The target was a PqqD family protein from Bacteroidales.

Target sequence: MKIDNNYKLRDIAGECIVVNQGTEQVSMTRIISLNESARTLYEALQGKDFETEDAAKVLVDTYQISQEQALTDAAKWISGLQKCGIIE

Starting minibinder sequence: NNPPVPQAFVVDENPEVMESLLDEPGAYQLLRDMLRRLERLGRKLEAMEPEDEEEARFLRSLRRFIRKNIRLLRRLVRIARRRPNQ

The two are predicted to dock like this:
Amino acid sequence: MKIDNNYKLRDIAGECIVVNQGTEQVSMTRIISLNESARTLYEALQGKDFETEDAAKVLVDTYQISQEQALTDAAKWISGLQKCGIIE
Amino acid sequence: NNPPVPQAFVVDENPEVMESLLDEPGAYQLLRDMLRRLERLGRKLEAMEPEDEEEARFLRSLRRFIRKNIRLLRRLVRIARRRPNQ
């Protein structure tokens, strides 16, 4: 699975915002605000093919949580972004 | 370390997607929180000066999107206030 390259992460006014910047003529259709740990995942995985286990490894390596907790958190984050079409 | 769970807060241009939030448990509080966050972001963006024309176009588009959704969220909050938690 991969993050859609049309969704660019921006740091705007102290907020971490993901926006669709697809074509130069496309109006903004959706904005997504990420907390710190979601930003960490997004930055680590953007531009890569990955599986849930890869996202979980990022959480384990960064925050030193259990593998079980990391898999749960990663799966929920992935599912949410798949539903809105950001992760394909 | 005990970081917060990864979270994403989503605002969609489709009014039907946003209106469906009225059916969620705790819709009033959810919509109020979304409105407050979006109003805060809008105020911060109004204070920004773009560095180039690409950023200026981006900020104009983002500001327009935010204003449209603030208007929608204000309406949805009023509706949700009349429908206390179910």

Every structure and outcome described here came from calculation rather than experiment.

## Trial 1: Phe65Leu

The substitution Phe65Leu, in the binder's third helix, was predicted to be harmless, and the starting design remained the running best. Leucine lay against target Met28, Thr29, Arg30 and Ile31, as phenylalanine had, while binder Ile66 gained a contact with target Ile31. This surface apparently accepted a hydrophobic side chain without an aromatic ring.

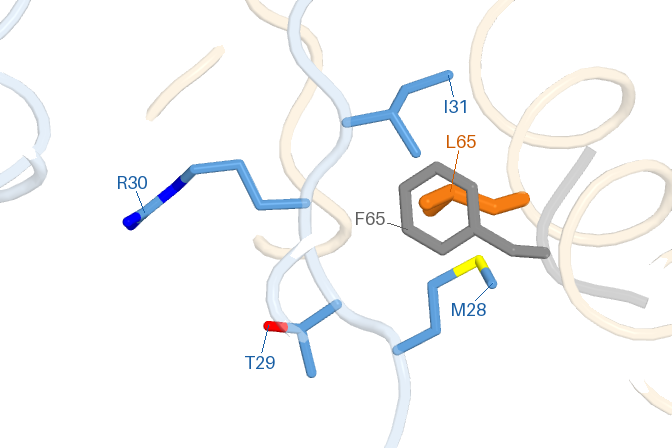
Phe65Leu, with the old side chain in gray, the new one in orange, and target Met28, Thr29, Arg30 and Ile31 in blue. The close-ups each come from a single predicted structure, whose polar contacts are dashed; the discussion ignores those that don't recur across predictions.

## Trial 2: Val5Asn/Pro6Tyr/Met48Tyr

The calculation neither favored nor disfavored the loop substitutions Val5Asn/Pro6Tyr/Met48Tyr, which were not kept. Tyr6 occupied proline's site among target Ser37, Leu41, Leu59, Asp73 and Trp77, missing only Ala38, and Asn5 and Tyr48 preserved the contacts of their predecessors. Binder Pro4 and Gln7 lost backbone hydrogen bonds, but gains elsewhere, including a salt bridge from binder Glu54 to target Arg10, may have compensated.

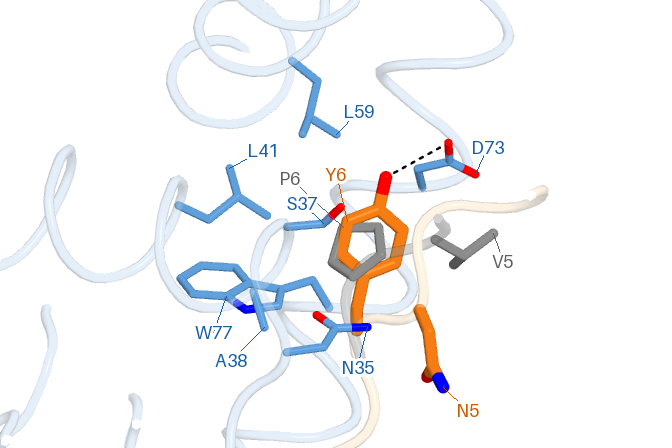
Pro6Tyr and Val5Asn with target Asn35, Ser37, Ala38, Leu41, Leu59, Asp73 and Trp77.

## Trial 3: Asn1Gln

Asn1Gln was predicted to be neutral and left the running best unchanged. Neither amide made a lasting contact with the target from the binder's N terminus, so the extra methylene group probably had little to affect.

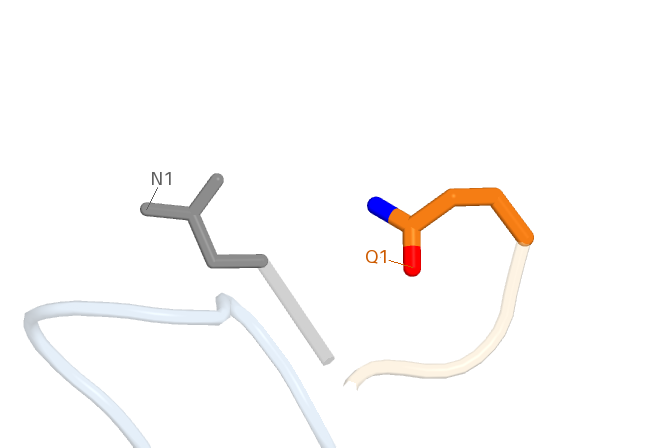
Asn1Gln, with the old binder laid onto the new pose and no target residue near enough to draw.

## Trial 4: Pro6Tyr/Gln7Arg/Phe65Ser

Pro6Tyr/Gln7Arg/Phe65Ser was disfavored by the calculation and discarded. The variant could not be placed reliably on the target, so its contacts were unknown. A small, polar serine would be expected to cover target Met28 through Ile31 less well than phenylalanine or leucine. However, the changes in the binder's N-terminal loop, where Gln7 had hydrogen-bonded to target Asn35, could also have contributed.

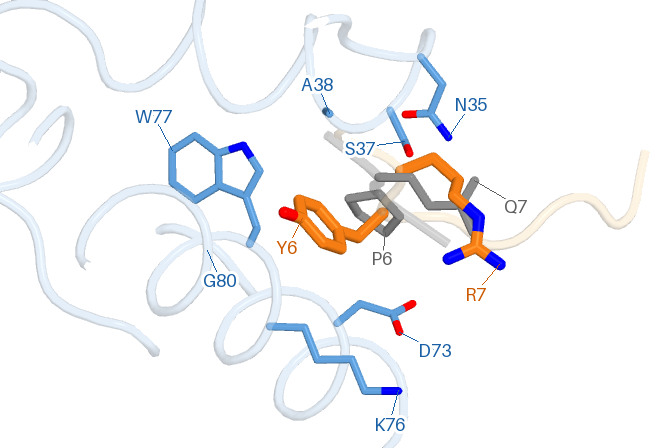
Pro6Tyr and Gln7Arg with target Asn35, Ser37, Ala38, Asp73, Lys76, Trp77 and Gly80.

## Trial 5: Gln7Leu

On its own, Gln7Leu was predicted to be harmless, although it did not displace the running best. Leucine retained the backbone hydrogen bonds to target Asn35 and also rested against that residue, while binder Arg40 gained a salt bridge to target Glu15. Position 7 seemed to act mainly through its backbone, which would explain why the side-chain amide was dispensable.

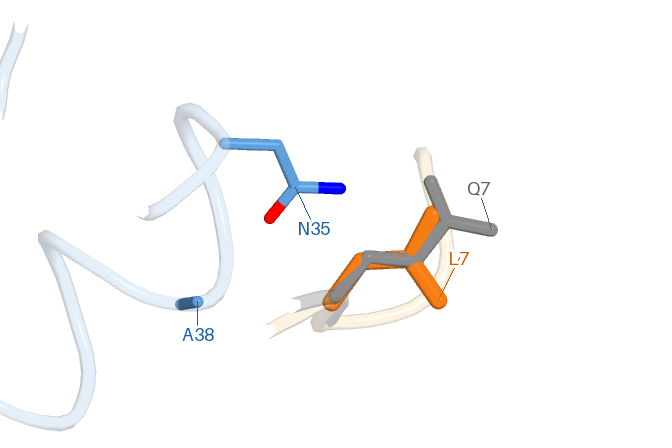
Gln7Leu beside target Asn35 and Ala38.

## Trial 6: Leu41Ile

The calculation favored Leu41Ile, in the binder's second helix, and this variant became the running best. Leucine had touched target Glu15, whereas isoleucine also reached Ile17. Branching closer to the backbone may have fitted that nonpolar neighbor better. In addition, binder Arg40 formed a salt bridge with target Glu15, and binder Val10 met target Cys84.

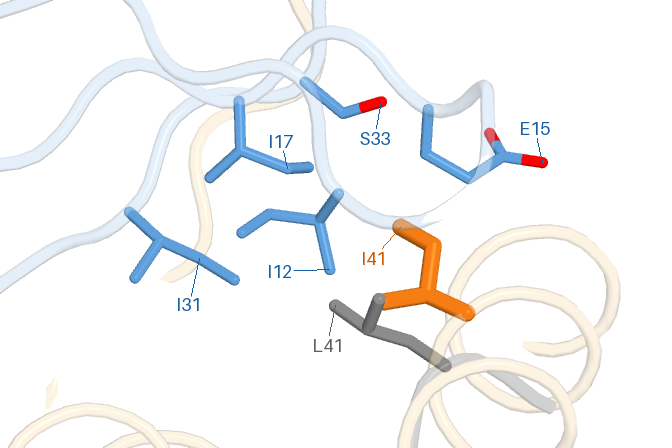
Leu41Ile among target Ile12, Glu15, Ile17, Ile31 and Ser33.

## Trial 7: Pro4Thr/Ile41Arg/Phe65Trp

Pro4Thr/Ile41Arg/Phe65Trp was predicted to be very harmful and was rejected. No dependable model of the complex emerged to explain why. Previously, binder Pro4 had lain against target Tyr63 and Ile65, binder Ile41 against target Glu15 and Ile17, and binder Phe65 along target Met28 through Ile31. Added polarity, charge or bulk, respectively, might have disturbed any of these sites.

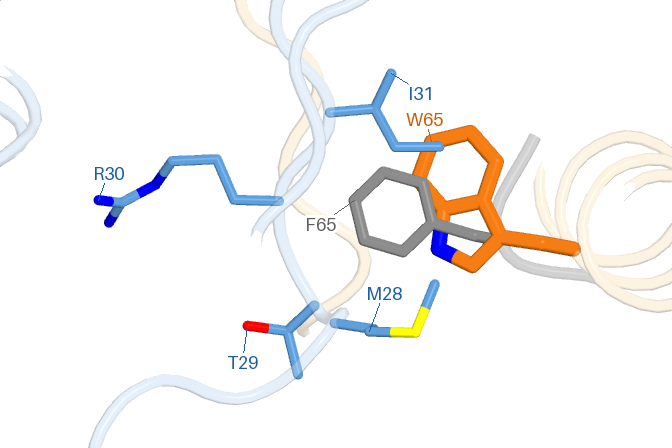
Phe65Trp with target Met28, Thr29, Arg30 and Ile31.

## Trial 8: Phe58Trp/Leu62Phe/Ile66Val

Changing the third helix with Phe58Trp/Leu62Phe/Ile66Val was disfavored, so the running best stood. Trp58 lost the contact with target Val19, the shorter Val66 no longer reached target Ile31, and Phe62 kept leucine's partners. Binder Met48 also left target Ile12 and Ala13. The larger rings may have displaced neighboring parts of the binder, although no substitution was tested alone.

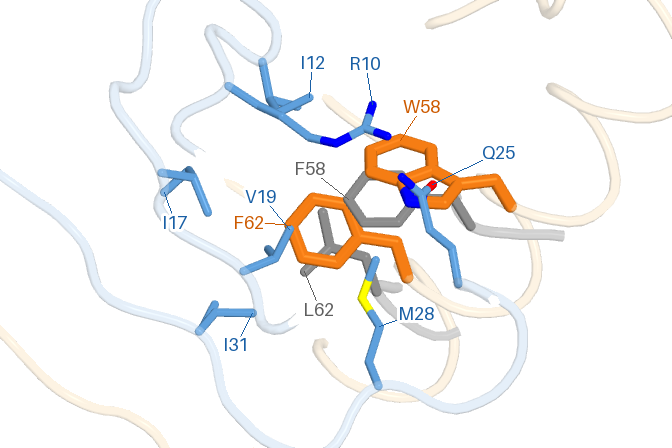
Phe58Trp and Leu62Phe with target Arg10, Ile12, Ile17, Val19, Gln25, Met28 and Ile31.

## Trial 9: Pro3His/Pro4Arg

In the N-terminal loop, Pro3His/Pro4Arg was predicted to be helpful, and both substitutions were carried forward. Pro3 had only grazed target Ser37, but His3 took over the backbone hydrogen bond to it from position 4. Arg4 stayed against target Tyr63 while losing Ile65. Removing consecutive prolines perhaps let the loop settle more comfortably, since the contacts alone showed no obvious gain.

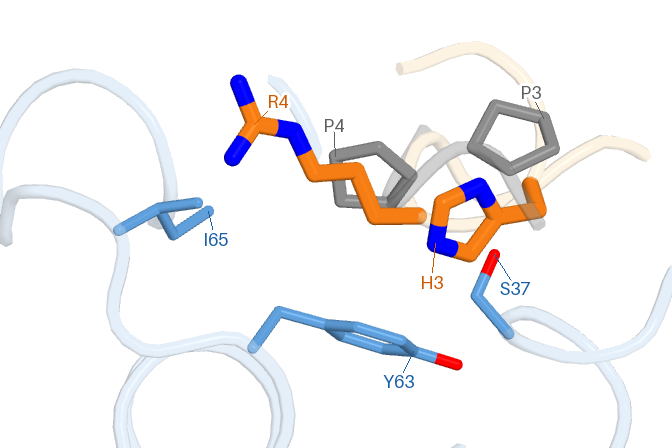
Pro4Arg and Pro3His near target Ser37, Tyr63 and Ile65.

## Trial 10: Val10Met

The calculation disfavored Val10Met, and valine was retained. From the binder's strand, methionine still met target Arg30 and Ile32 and extended to Cys84, so lost contacts did not account for the result. Beta-branched valine suits an extended backbone, and ordering a flexible methionine may have cost more than its added reach returned.

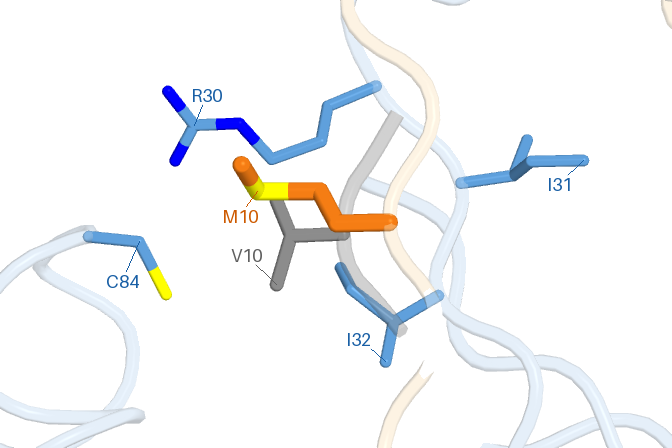
Val10Met with target Arg30, Ile31, Ile32 and Cys84.

## Trial 11: Pro6Ala/Ala8Gly/Arg40Ile

Pro6Ala/Ala8Gly/Arg40Ile was strongly disfavored and was dropped. Pro6 had nestled among target Ser37, Ala38, Leu41, Leu59, Asp73 and Trp77, of which alanine retained only Trp77. Ile40 could not form the salt bridge to target Glu15, and binder Val5 and Gln7 lost backbone hydrogen bonding. Glycine probably also loosened the strand, so several losses may have acted together.

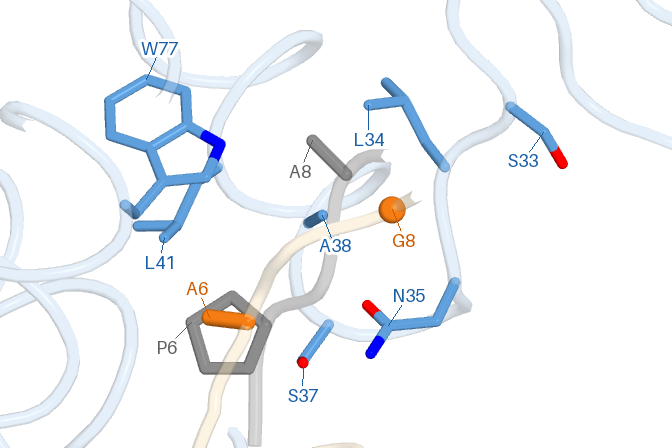
Pro6Ala and Ala8Gly with target Ser33, Leu34, Asn35, Ser37, Ala38, Leu41 and Trp77.

## Trial 12: Asn2Leu/Asp12Gly

The pair Asn2Leu/Asp12Gly was predicted to be severely harmful and was not adopted. Position 2 only skimmed target Asn35 with either side chain. In the strand, Gly12 gave up aspartate's salt bridge to target Arg30, and elsewhere binder Lys44 lost its packing against target Glu15. The missing charge pair and glycine's flexibility offered the likelier explanation, though Asp12Gly was not isolated.

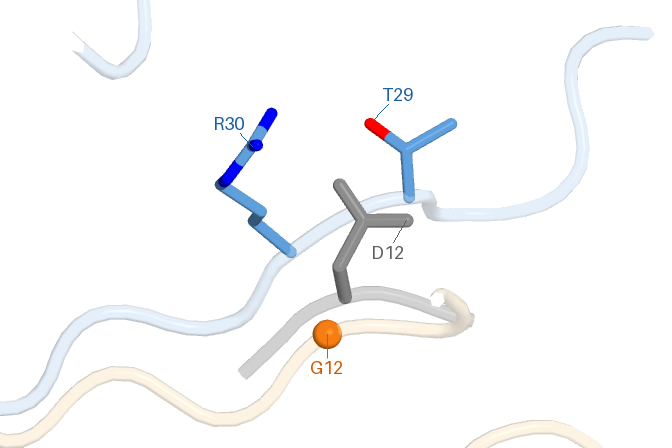
Asp12Gly beside target Thr29 and Arg30.

## Trial 13: His3Asn/Pro6Ala/Lys44Arg

The calculation heavily disfavored His3Asn/Pro6Ala/Lys44Arg, leaving the running best in place. Arg44 preserved the salt bridge to target Glu15 and added a hydrogen bond to the backbone of Ala13. By contrast, Asn3 lost the backbone bond to target Ser37, and Ala6 fell short of target Leu41, Leu59 and Asp73. Together with trial 11, this suggested that alanine underfilled the largely hydrophobic pocket, although other substitutions accompanied it each time.

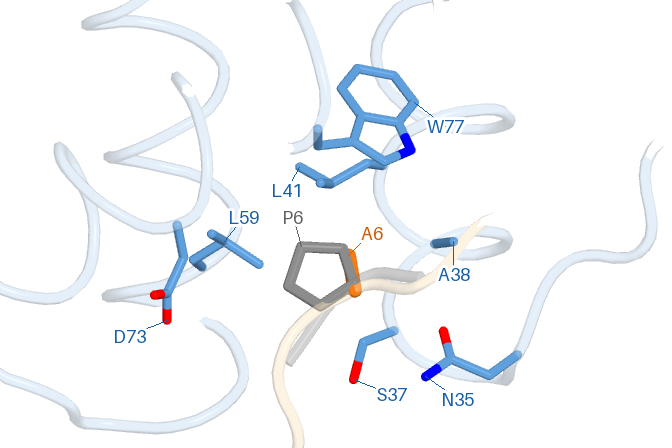
Pro6Ala with target Asn35, Ser37, Ala38, Leu41, Leu59, Asp73 and Trp77.

## Trial 14: Arg4Ile/Met48Glu

Arg4Ile/Met48Glu made no appreciable difference to the prediction and was set aside. Ile4 kept the contact with target Tyr63, added Ile65 and hydrogen-bonded through its backbone to Ser37. The charged Glu48 retained target Ala13 but lost the hydrophobic Ile12, and binder Ile66 left target Ile31. Gains at position 4 may have offset these losses.

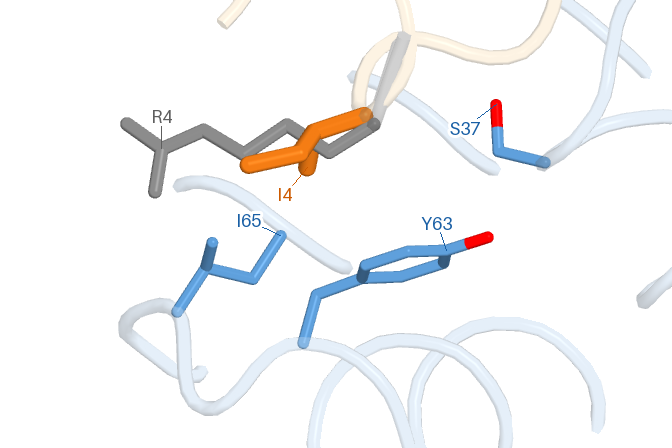
Arg4Ile near target Ser37, Tyr63 and Ile65.

## Trial 15: Ala8Leu

Within the strand, Ala8Leu was predicted to be harmless but was not carried forward. Alanine had scarcely reached the target, whereas leucine settled against its Ile32, Leu34, Gly80 and Leu81. Meanwhile, binder Ile41 and Lys44 lost packing against target Ile17 and Glu15, respectively, although binder Arg37 gained a salt bridge to Glu15. There was evidently room for leucine, with any benefit perhaps canceled by this rearrangement.

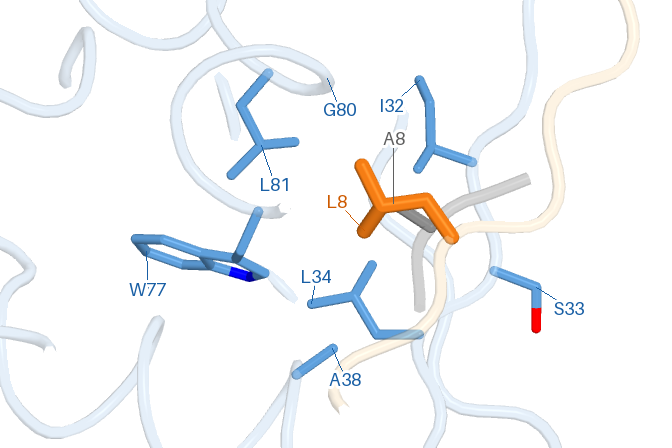
Ala8Leu among target Ile32, Ser33, Leu34, Ala38, Trp77, Gly80 and Leu81.

## Trial 16: Phe9Tyr

Phe9Tyr was favored by the calculation and joined the running best. Both strand residues paired with the backbone of target Ser33, and the added hydroxyl had no evident partner. Binder Arg37 gained a hydrogen bond to the backbone of target Leu34, while binder Ile66 lost target Ile31. The benefit may have been indirect, as the contacts at position 9 did not explain it.

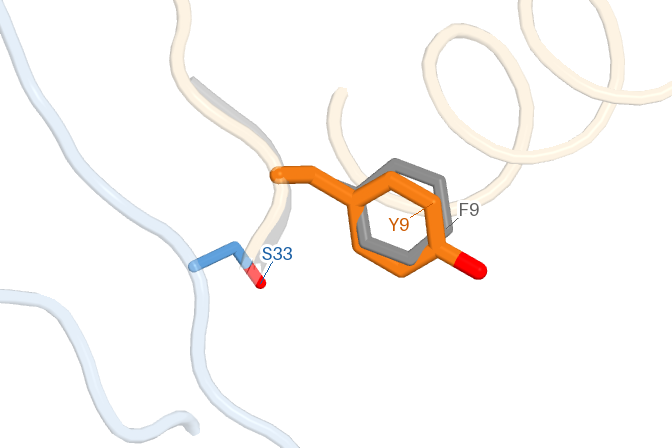
Phe9Tyr beside target Ser33.

## Trial 17: Arg4Glu/Leu62Phe

Arg4Glu/Leu62Phe was predicted to be harmful, and neither substitution was kept. In the running best, Arg4 lay against target Tyr63 and Ile65 and formed a salt bridge with Asp73. Glutamate moved to target Asn35, Glu36 and Ser37, possibly repelled by Asp73, and binder His3 took its place. Phe62 added a contact with target Ile12, but it had also appeared in the disfavored trial 8, so charge reversal was not necessarily the sole cause.

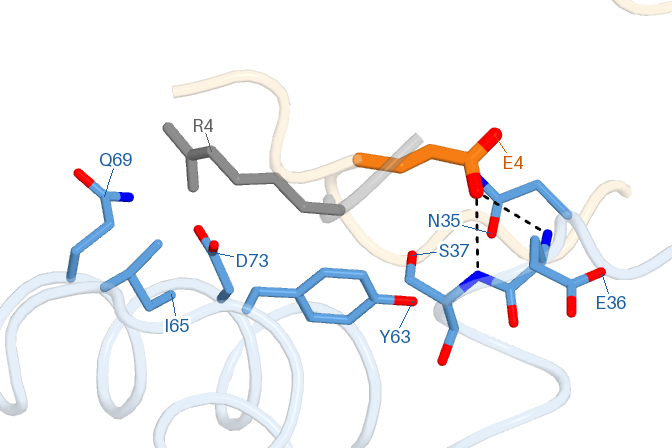
Arg4Glu with target Asn35, Glu36, Ser37, Tyr63, Ile65, Gln69 and Asp73.

## Trial 18: His3Pro/Val11Tyr/Arg37Thr

The combination His3Pro/Val11Tyr/Arg37Thr was predicted to be helpful and became the running best. The restored Pro3 added a main-chain hydrogen bond with target Ser37. Tyr11 kept valine's backbone pairing with target Ile31 and also packed against it, while binder Ser61 met target Met28. These gains apparently outweighed the losses, which included the hydrogen bonds from binder Arg37 to target Ser33 and Leu34, but no single substitution could be credited.

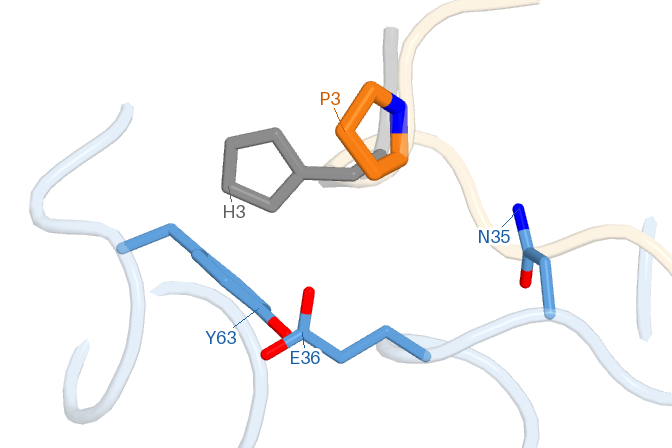
His3Pro near target Asn35, Glu36 and Tyr63.

## Trial 19: Phe65Ile

The calculation was indifferent to Phe65Ile, so phenylalanine stayed. Isoleucine covered target Met28, Thr29 and Ile31 but not Arg30. Binder Arg64 gained a hydrogen bond to the backbone of target Met28, and binder Phe58 lost target Val26. As with leucine, a sizeable aliphatic side chain seemed sufficient here.

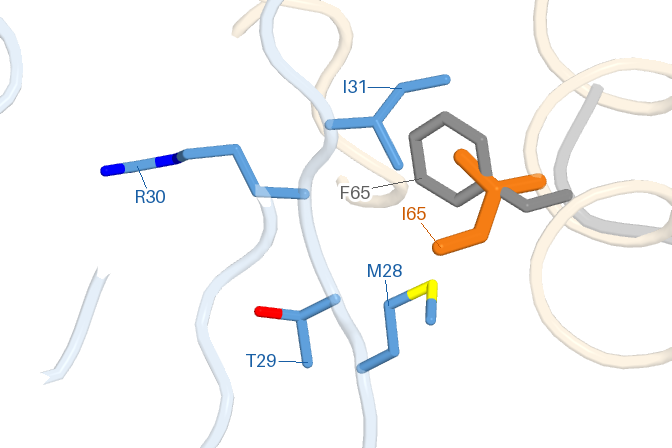
Phe65Ile with target Met28, Thr29, Arg30 and Ile31.

## The overall best design

The design from trial 18 was the best overall and was predicted to be far better than the start. It differed by Pro4Arg/Phe9Tyr/Val11Tyr/Arg37Thr/Leu41Ile, position 3 having returned to proline.

Final sequence: NNPRVPQAYVYDENPEVMESLLDEPGAYQLLRDMLRTLERIGRKLEAMEPEDEEEARFLRSLRRFIRKNIRLLRRLVRIARRRPNQ

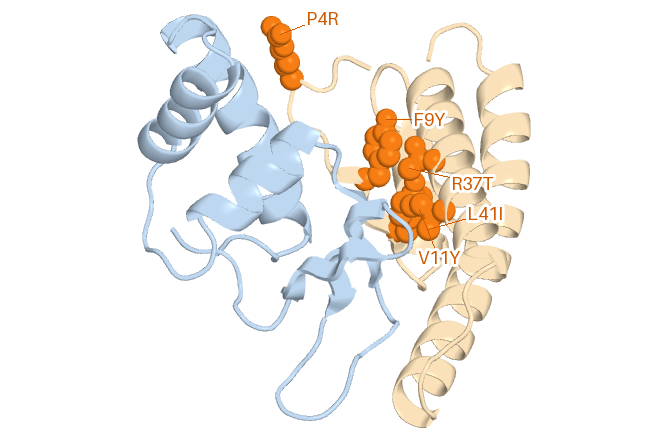
The final complex, with the target in pale blue, the binder in pale orange, and side chains that differ from the start as orange spheres.

The predictions favored a binder whose loop and strand followed the target backbone, with positions 3, 7, 9, 11 and 13 hydrogen-bonded to target Ser37, Asn35, Ser33, Ile31 and Thr29. Along this segment, the preferred side chains were proline at 6 in the pocket by target Trp77, valine rather than methionine at 10, tyrosine at 9, and aspartate at 12 opposite target Arg30. Binder Arg4 and Tyr11 were favored as parts of combinations.

In the helical region, the calculation favored isoleucine at binder position 41, and the best design retained basic residues at 40 and 44 facing target Glu15. Hydrophobic residues at 45, 48, 58, 62 and 65 covered the target surface around Ile12, Met28 and Ile31, with phenylalanine, leucine and isoleucine all acceptable at 65.

The changes to avoid were inferred mostly from combined substitutions. Disfavored variants carried alanine at 6, glycine in the strand, glutamate at 4, a broken salt bridge at 12 or 40, arginine at 41, bulkier side chains at 58 and 62, or serine or tryptophan at 65.